# Nanobody substitutions against Immunity protein 70

The target is Immunity protein 70 from Microbacteriaceae: MPSFRVGPISYTVGRADFLGSFFDTITVRLEDGSRGSRYPILASFYTAGELSSATAAIARDELRDVVDALSAFLPTDVVWDADDSTRRPPWGDEIAPSILTLADYHVTADGRRLHEVLDTALDASVRVQRPLRIA

The starting binder is a nanobody, numbered sequentially along its chain: QVQLQESGGGLVQPGGSLRLSCAASGSISDIKAEGWYRQAPGKQRELVAAITRRGRPFYADSVKGRFTISRDNAKNTVYLQMNSLKPEDTAVYYCTARDFEYYKRYWGQGTQVTVSS

Here is the predicted structure of the unmutated complex.
Amino acid sequence: MPSFRVGPISYTVGRADFLGSFFDTITVRLEDGSRGSRYPILASFYTAGELSSATAAIARDELRDVVDALSAFLPTDVVWDADDSTRRPPWGDEIAPSILTLADYHVTADGRRLHEVLDTALDASVRVQRPLRIA
Amino acid sequence: QVQLQESGGGLVQPGGSLRLSCAASGSISDIKAEGWYRQAPGKQRELVAAITRRGRPFYADSVKGRFTISRDNAKNTVYLQMNSLKPEDTAVYYCTARDFEYYKRYWGQGTQVTVSS
Repeated sequence: MPSFRVGPISYTVGRADFLGSFFDTITVRLEDGSRGSRYPILASFYTAGELSSATAAIARDELRDVVDALSAFLPTDVVWDADDSTRRPPWGDEIAPSILTLADYHVTADGRRLHEVLDTALDASVRVQRPLRIA
Repeated sequence: QVQLQESGGGLVQPGGSLRLSCAASGSISDIKAEGWYRQAPGKQRELVAAITRRGRPFYADSVKGRFTISRDNAKNTVYLQMNSLKPEDTAVYYCTARDFEYYKRYWGQGTQVTVSS
């Protein structure tokens, strides 16, 4: 199962297809289907599996804008598969009533908002000057 | 108490225009109207347009180029300008707003838009 890693620090994420859904949702809802057209640093992080500490601050700025934009959507606007909008999530399609926005749809395996965990990992990468990796 | 007051719906001929308004009011100071969803009979509610806190608009593919969302922050009101209306735009249109302090979403009562000759 993927995690975010900054040197010895590991941040729980969840299933690979769940992580992919977060980035597919950005592509479809915020980038008109063209991955990286607005958030190139986040897109590069996901596709390459790594982000240098030098660009992590830029990724944090992109993520802040992503969270603001996704917060204007409903959780049901999530994208499971960017290539097939009719595919349903393998973990079930019931959404807890406490999840009010699309930004908060993605909850890590240990119960945290994915965007908060990613921001924490990006901040750690900047502070300790080490790359952020998807491991 | 938070109230969303929708207006501007009605019956219009194909090719016509309507402007929907959604004003958010109440004792909660950090409520922002955010967008419009619509539901036709027998169908699921679907996104029409959304607008972020910074004013960036997003549209469903079916309405791009025909609909424009905007917000007047001073009046806490979101508008949907609907041009070149088609019969498939017929639906109840719901506005939605969020309270950023209390993490709560509100919905309007819905306003009927009917596009028919």

None of these binders has been made or tested; all structures and binding effects are predictions.

1. Are F58I and Y103N together a gain, a loss or a wash against the starting design, our first reference? A large predicted gain. In CDR2, Ile58 keeps phenylalanine's contacts with target Ala69 and Phe73, and trades Leu30 for Ala72. In CDR3, Asn103 gives up tyrosine's hydrogen bonds to target Asp104 and the Leu100 backbone, and bonds to the Ser98 backbone instead. The smaller side chains may let the binder settle differently, since its Thr52 now reaches target Asp68. Both substitutions carry forward.

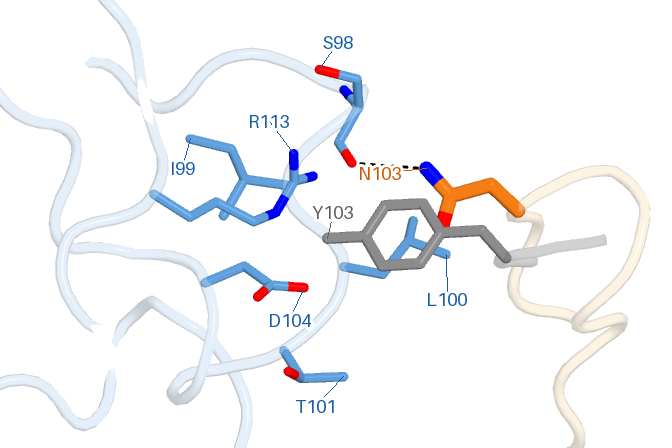
Y103N near target Ser98, Leu100 and Asp104, with the old side chain gray, the new one orange and target residues blue. The close-ups each come from a single predicted structure, whose polar contacts are dashed; the text goes by what most predictions agree on, which may be fewer bonds.

2. Does the A33V, R98Y, F100R variant enhance binding? Yes, predicted binding improves. Val33 in CDR1 packs against target Ser71 and Ala72, where alanine had no steady contact. In CDR3, Tyr98 keeps arginine's contact with target Thr101 and adds Ser71. Arg100 replaces an idle phenylalanine, forming a salt bridge with target Asp104 and hydrogen bonds to Ser71 and Thr101, despite the target's positive Arg113 nearby. Any of these could contribute, and all three join the reference.

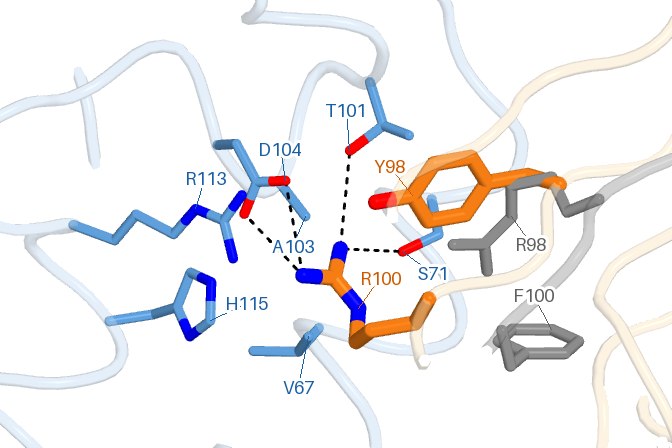
F100R and R98Y near target Ser71, Thr101 and Asp104, with the old binder laid onto the new pose.

3. If built, would the R100G, K104L variant beat the reference? Probably not; it is predicted to fall short. Glycine has no side chain to maintain Arg100's salt bridge and hydrogen bonds, while the binder's Leu104 only grazes target Leu100, as lysine did. The lost arginine contacts are the likelier cause, and the reference stays.

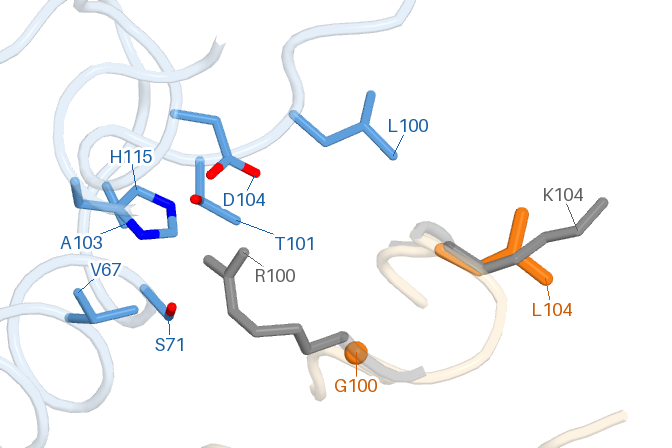
R100G and K104L near target Ser71, Leu100 and Asp104.

4. What about I58N with R100W: gain, loss or wash? A large predicted loss, with no reliable placement on the target. Asparagine puts a polar amide where Ile58 met the nonpolar target residues Ala69 and Phe73, and tryptophan cannot replace Arg100's charge pairing with target Asp104. Either change could be responsible.

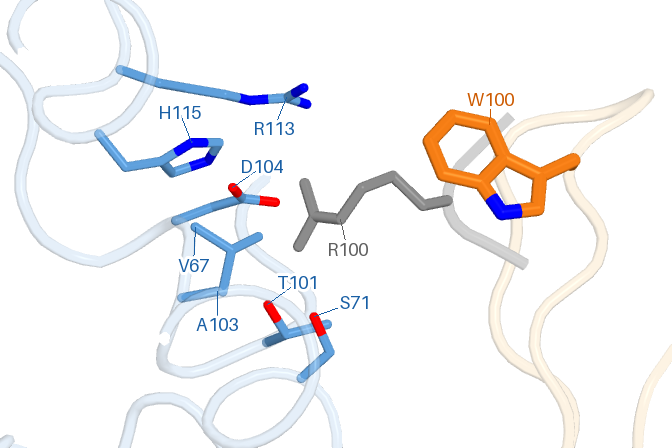
R100W near target Ser71, Thr101 and Asp104, with the variant laid onto the earlier design's pose.

5. Do R54Y, Y98E and R100Y strengthen binding? No, the prediction is far worse, and the binding mode is uncertain. Replacing Arg54 in CDR2 removes a positive charge near target Arg64, which might be expected to help. However, Glu98 substitutes an acid for the ring lying against target Ser71 and Thr101, and Tyr100 cannot form the salt bridge. Those costs may outweigh any relief.

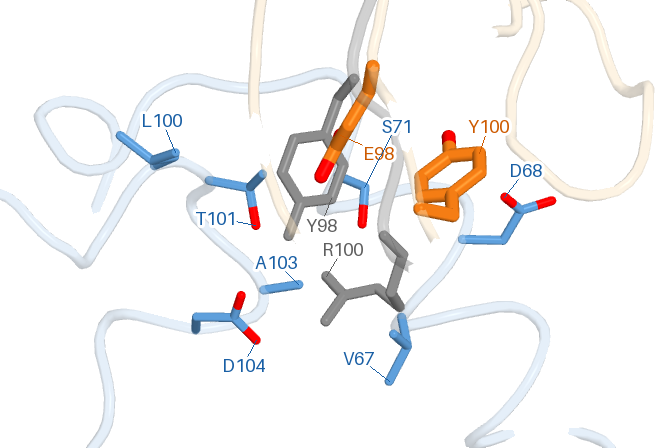
R100Y and Y98E near target Ser71, Thr101 and Asp104, with the variant laid onto the earlier design's pose.

6. Would a binder carrying R56D and N103H outperform the reference? Probably not; it is predicted to fall far short and finds no convincing pose. Arg56 in CDR2 pairs with target Asp65 and hydrogen-bonds to Tyr39, so aspartate would plausibly turn attraction into repulsion. Histidine may also fail to reproduce Asn103's bond to the target's Ser98 backbone.

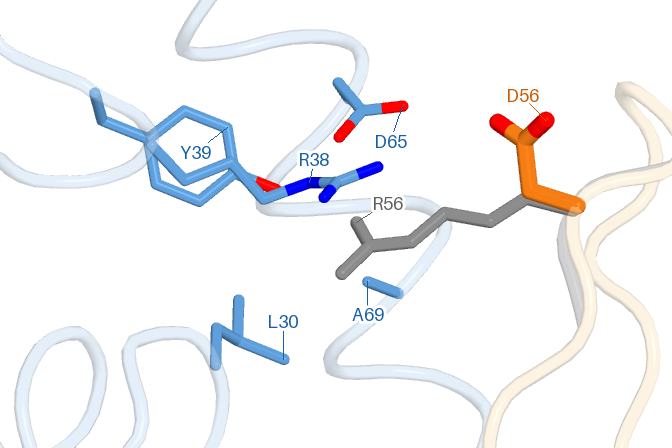
R56D near target Arg38, Tyr39 and Asp65, with the variant laid onto the earlier design's pose.

7. Is N103S with K104R a gain, a loss or a wash? A large predicted loss. Ser103 no longer makes asparagine's bond to the target's Ser98 backbone, perhaps because it is too short. Arg104, like lysine, only brushes target Leu100. Nearby, binder Arg100 loses its bond to target Thr101 and binder Arg105 leaves Leu74, suggesting a wider disturbance of CDR3.

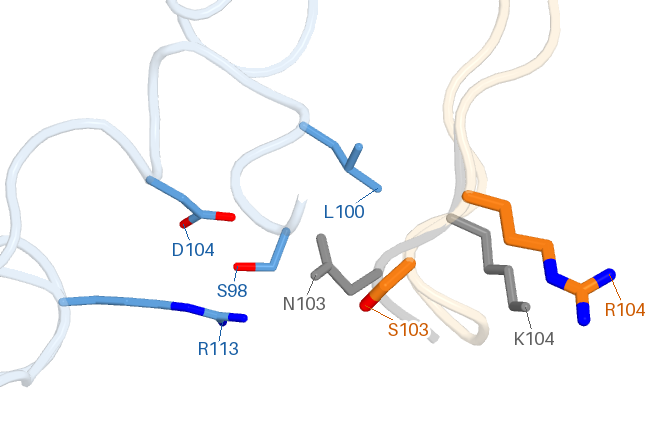
N103S and K104R near target Ser98 and Leu100.

8. Does combining E34M and K104A enhance binding? Yes, the modelled binding is better. Position 34 in CDR1 has no steady target contact before or after, and Ala104 remains at the fringe of target Leu100. Binder Lys32 gains packing against target Asp68, but several hydrogen bonds disappear, including Arg100's to target Thr101. The contacts do not explain the improvement. Both substitutions enter the reference.

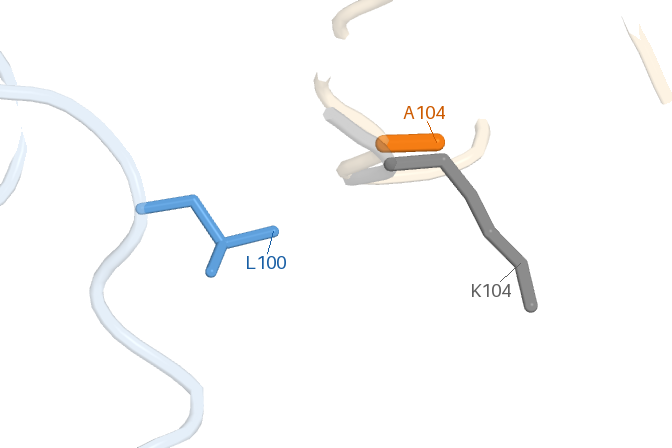
K104A near target Leu100.

9. Would the R56I, R100Q variant beat the reference if it were made? Probably not; its predicted binding is weaker. Ile56 packs against target Asp65 but gives up arginine's salt bridge and hydrogen bonds, while neutral Gln100 loses the links to target Ser71 and Asp104. New salt bridges, from binder Lys32 to target Asp68 and binder Arg54 to target Asp65, apparently do not compensate.

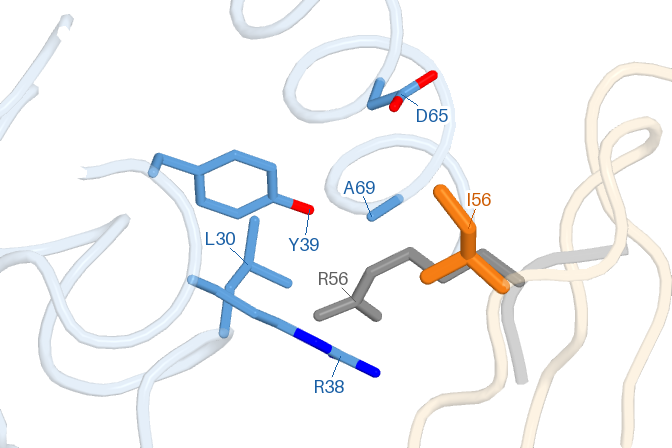
R56I near target Arg38, Tyr39 and Asp65.

10. Do R56N and I58A amount to a gain, a loss or a wash? A large predicted loss. Asn56 hydrogen-bonds to target Asp65 but lacks arginine's charge and its reach to Leu30 and Tyr39. Ala58 still touches target Phe73 but loses Ala69. Neither position now covers Ala69, so thinner packing on this helix may be part of the cost.

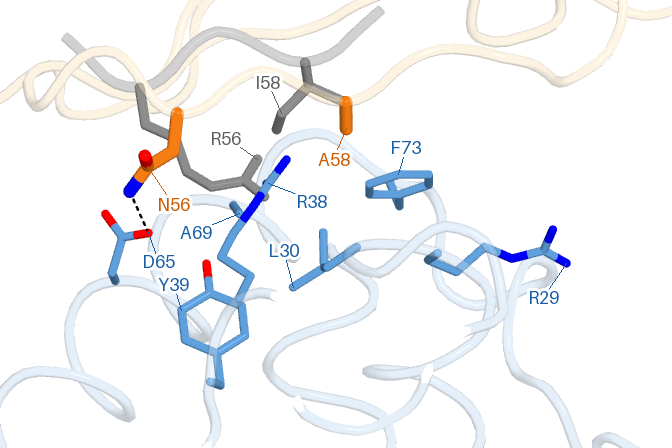
R56N and I58A near target Asp65, Ala69 and Phe73.

11. Is binding enhanced by Y98H with R100F? No, it is predicted to drop sharply. His98 retains tyrosine's contacts with target Ser71 and Thr101, whereas Phe100 has no steady partner, just as before step 2. This points toward the loss of Arg100's polar contacts, although histidine may contribute too.

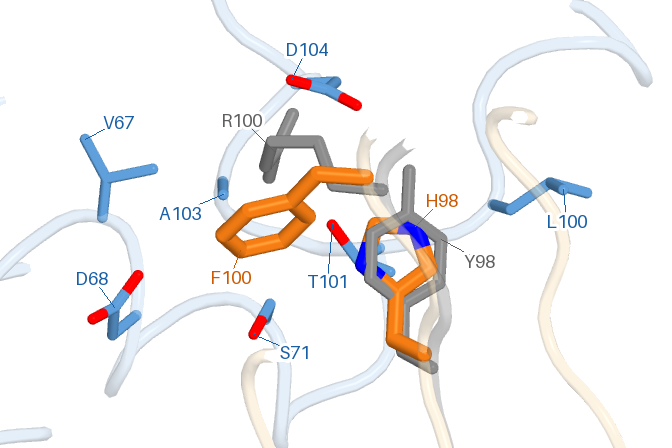
Y98H and R100F near target Ser71, Thr101 and Asp104.

12. Would T52S, R56L and Y98G together surpass the reference? Probably not; the prediction is much poorer, with no dependable pose. Serine lacks the methyl group of Thr52, a CDR2 residue resting on target Asp68 and Ala69. Leucine cannot make Arg56's polar bonds, and glycine removes Tyr98's ring altogether. Support is plausibly weakened in CDR2 and CDR3 at once.

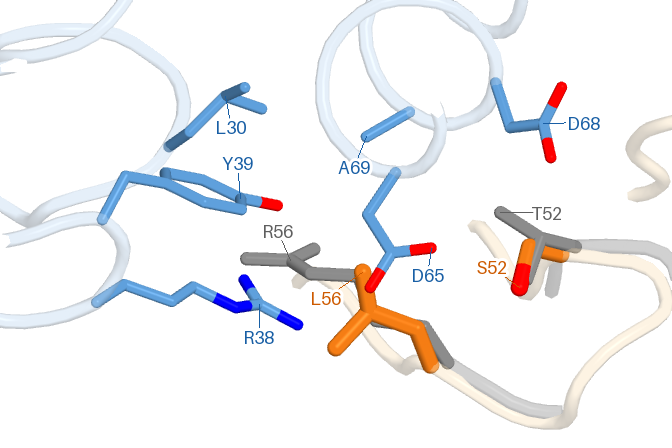
R56L and T52S near target Asp65, Asp68 and Ala69.

13. Gain, loss or wash for Y98F, N103K and R105G? A large predicted loss, leaving the pose unresolved. Phe98 keeps the ring but drops its hydroxyl, and Lys103 replaces the short amide bonded to the target's Ser98 backbone. Gly105 removes a CDR3 arginine that bonds to the target's Ser71 backbone and lies against Leu74, and may loosen the loop. The blame cannot be divided among them.

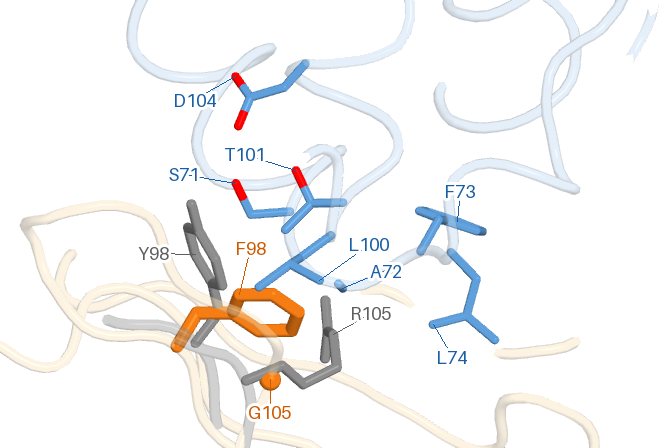
Y98F and R105G near target Ser71, Leu74 and Thr101, with the variant laid onto the earlier design's pose.

14. Does the A50L, R105H variant bind more tightly? No, it is predicted to be far worse and does not dock convincingly. Ala50 in CDR2 just touches target Ala72, and there may be no room for leucine. Histidine, shorter and more rigid than Arg105, may miss the target's Ser71 backbone.

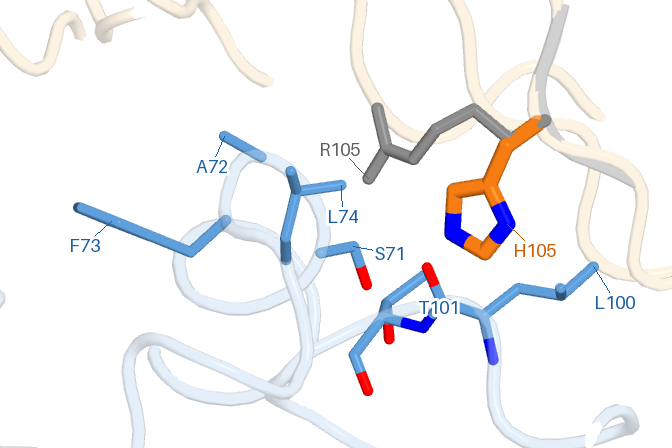
R105H near target Ser71 and Leu74, with the variant laid onto the earlier design's pose.

15. If built, would R100N with R105Y improve on the reference? Probably not; it is predicted to trail badly, with no trustworthy pose. Both original arginines hydrogen-bond to target Ser71, and Arg100 also pairs with target Asp104. A short neutral amide and a bulky ring seem poorly suited to those roles.

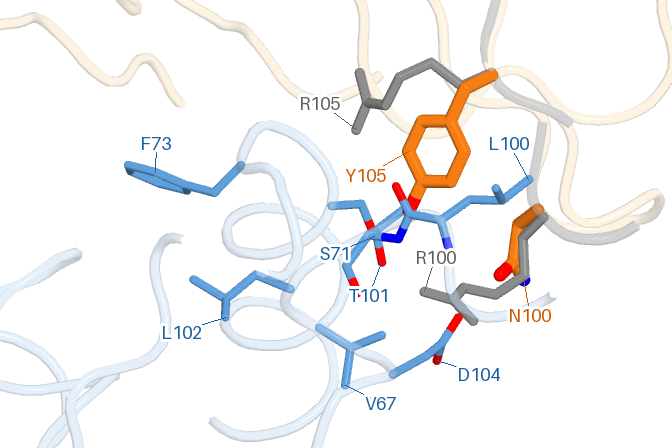
R105Y and R100N near target Ser71 and Asp104, with the variant laid onto the earlier design's pose.

16. Is R56I with R105T a gain, a loss or a wash? A predicted wash, so the reference stays. Ile56 packs against target Arg38 and Asp65 without arginine's polar bonds, and the backbone of binder Pro57 gains a bond to Arg38. Thr105 leaves target Ser71 and Leu74 and only skims Leu100 and Thr101. Neither arginine appears essential, which suggests that R100Q was the costly substitution in step 9.

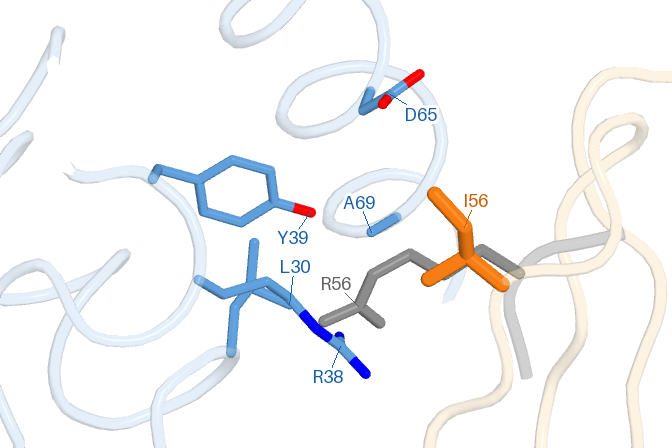
R56I near target Arg38, Tyr39 and Asp65.

17. Does R56I with P57L enhance binding? Yes, the computed binding improves. Ile56 packs against target Asp65, and binder Arg54 takes over the salt bridge to it. Leu57 lightly touches target Arg38, where proline had no steady contact. Removing Arg56's charge from beside Arg38 may help, as may freeing the backbone from proline. Still, the same salt bridge appears in step 9, and neither substitution is tried alone. Both are kept.

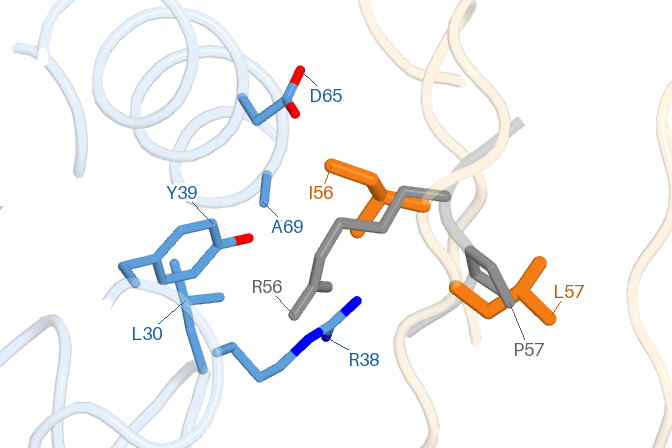
R56I and P57L near target Arg38 and Asp65.

The best design overall comes from step 17 and combines A33V, E34M, R56I, P57L, F58I, R98Y, F100R, Y103N and K104A. It is predicted to bind far better than the start, with a confidently modelled interface.

Its sequence is: QVQLQESGGGLVQPGGSLRLSCAASGSISDIKVMGWYRQAPGKQRELVAAITRRGILIYADSVKGRFTISRDNAKNTVYLQMNSLKPEDTAVYYCTAYDREYNARYWGQGTQVTVSS

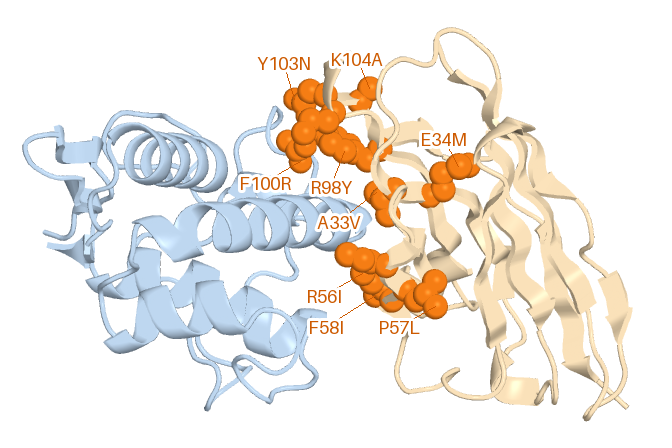
The whole final complex, with the target pale blue, the binder pale orange and side chains that differ from the start as orange spheres.

What does this target want from a binder? The predictions favor close packing along its surface from Asp68 to Leu74. The binder supplies this through the compact, branched Val33, Thr52 and Ile58, the ring of Tyr98, and framework Tyr37 and Leu47, with Tyr37 also bonding to the target backbone.

Around that patch, they favor well-placed polar partners. Arginine at binder position 100 has the strongest support: it pairs with target Asp104, and every variant replacing it fares worse, though always alongside other substitutions. Binder Asn103 and Arg105 bond to the target backbone at Ser98 and Ser71, while Arg54 and Lys64 pair with target Asp65 and Asp32. Binder position 56 accepts isoleucine, and position 104 needs no long side chain.

The predictions argue against losing the positive charge at binder position 100, replacing Asn103, shrinking Ile58 or making it polar, and placing acids at 56 or 98. Because substitutions always come in groups, these preferences remain inferences.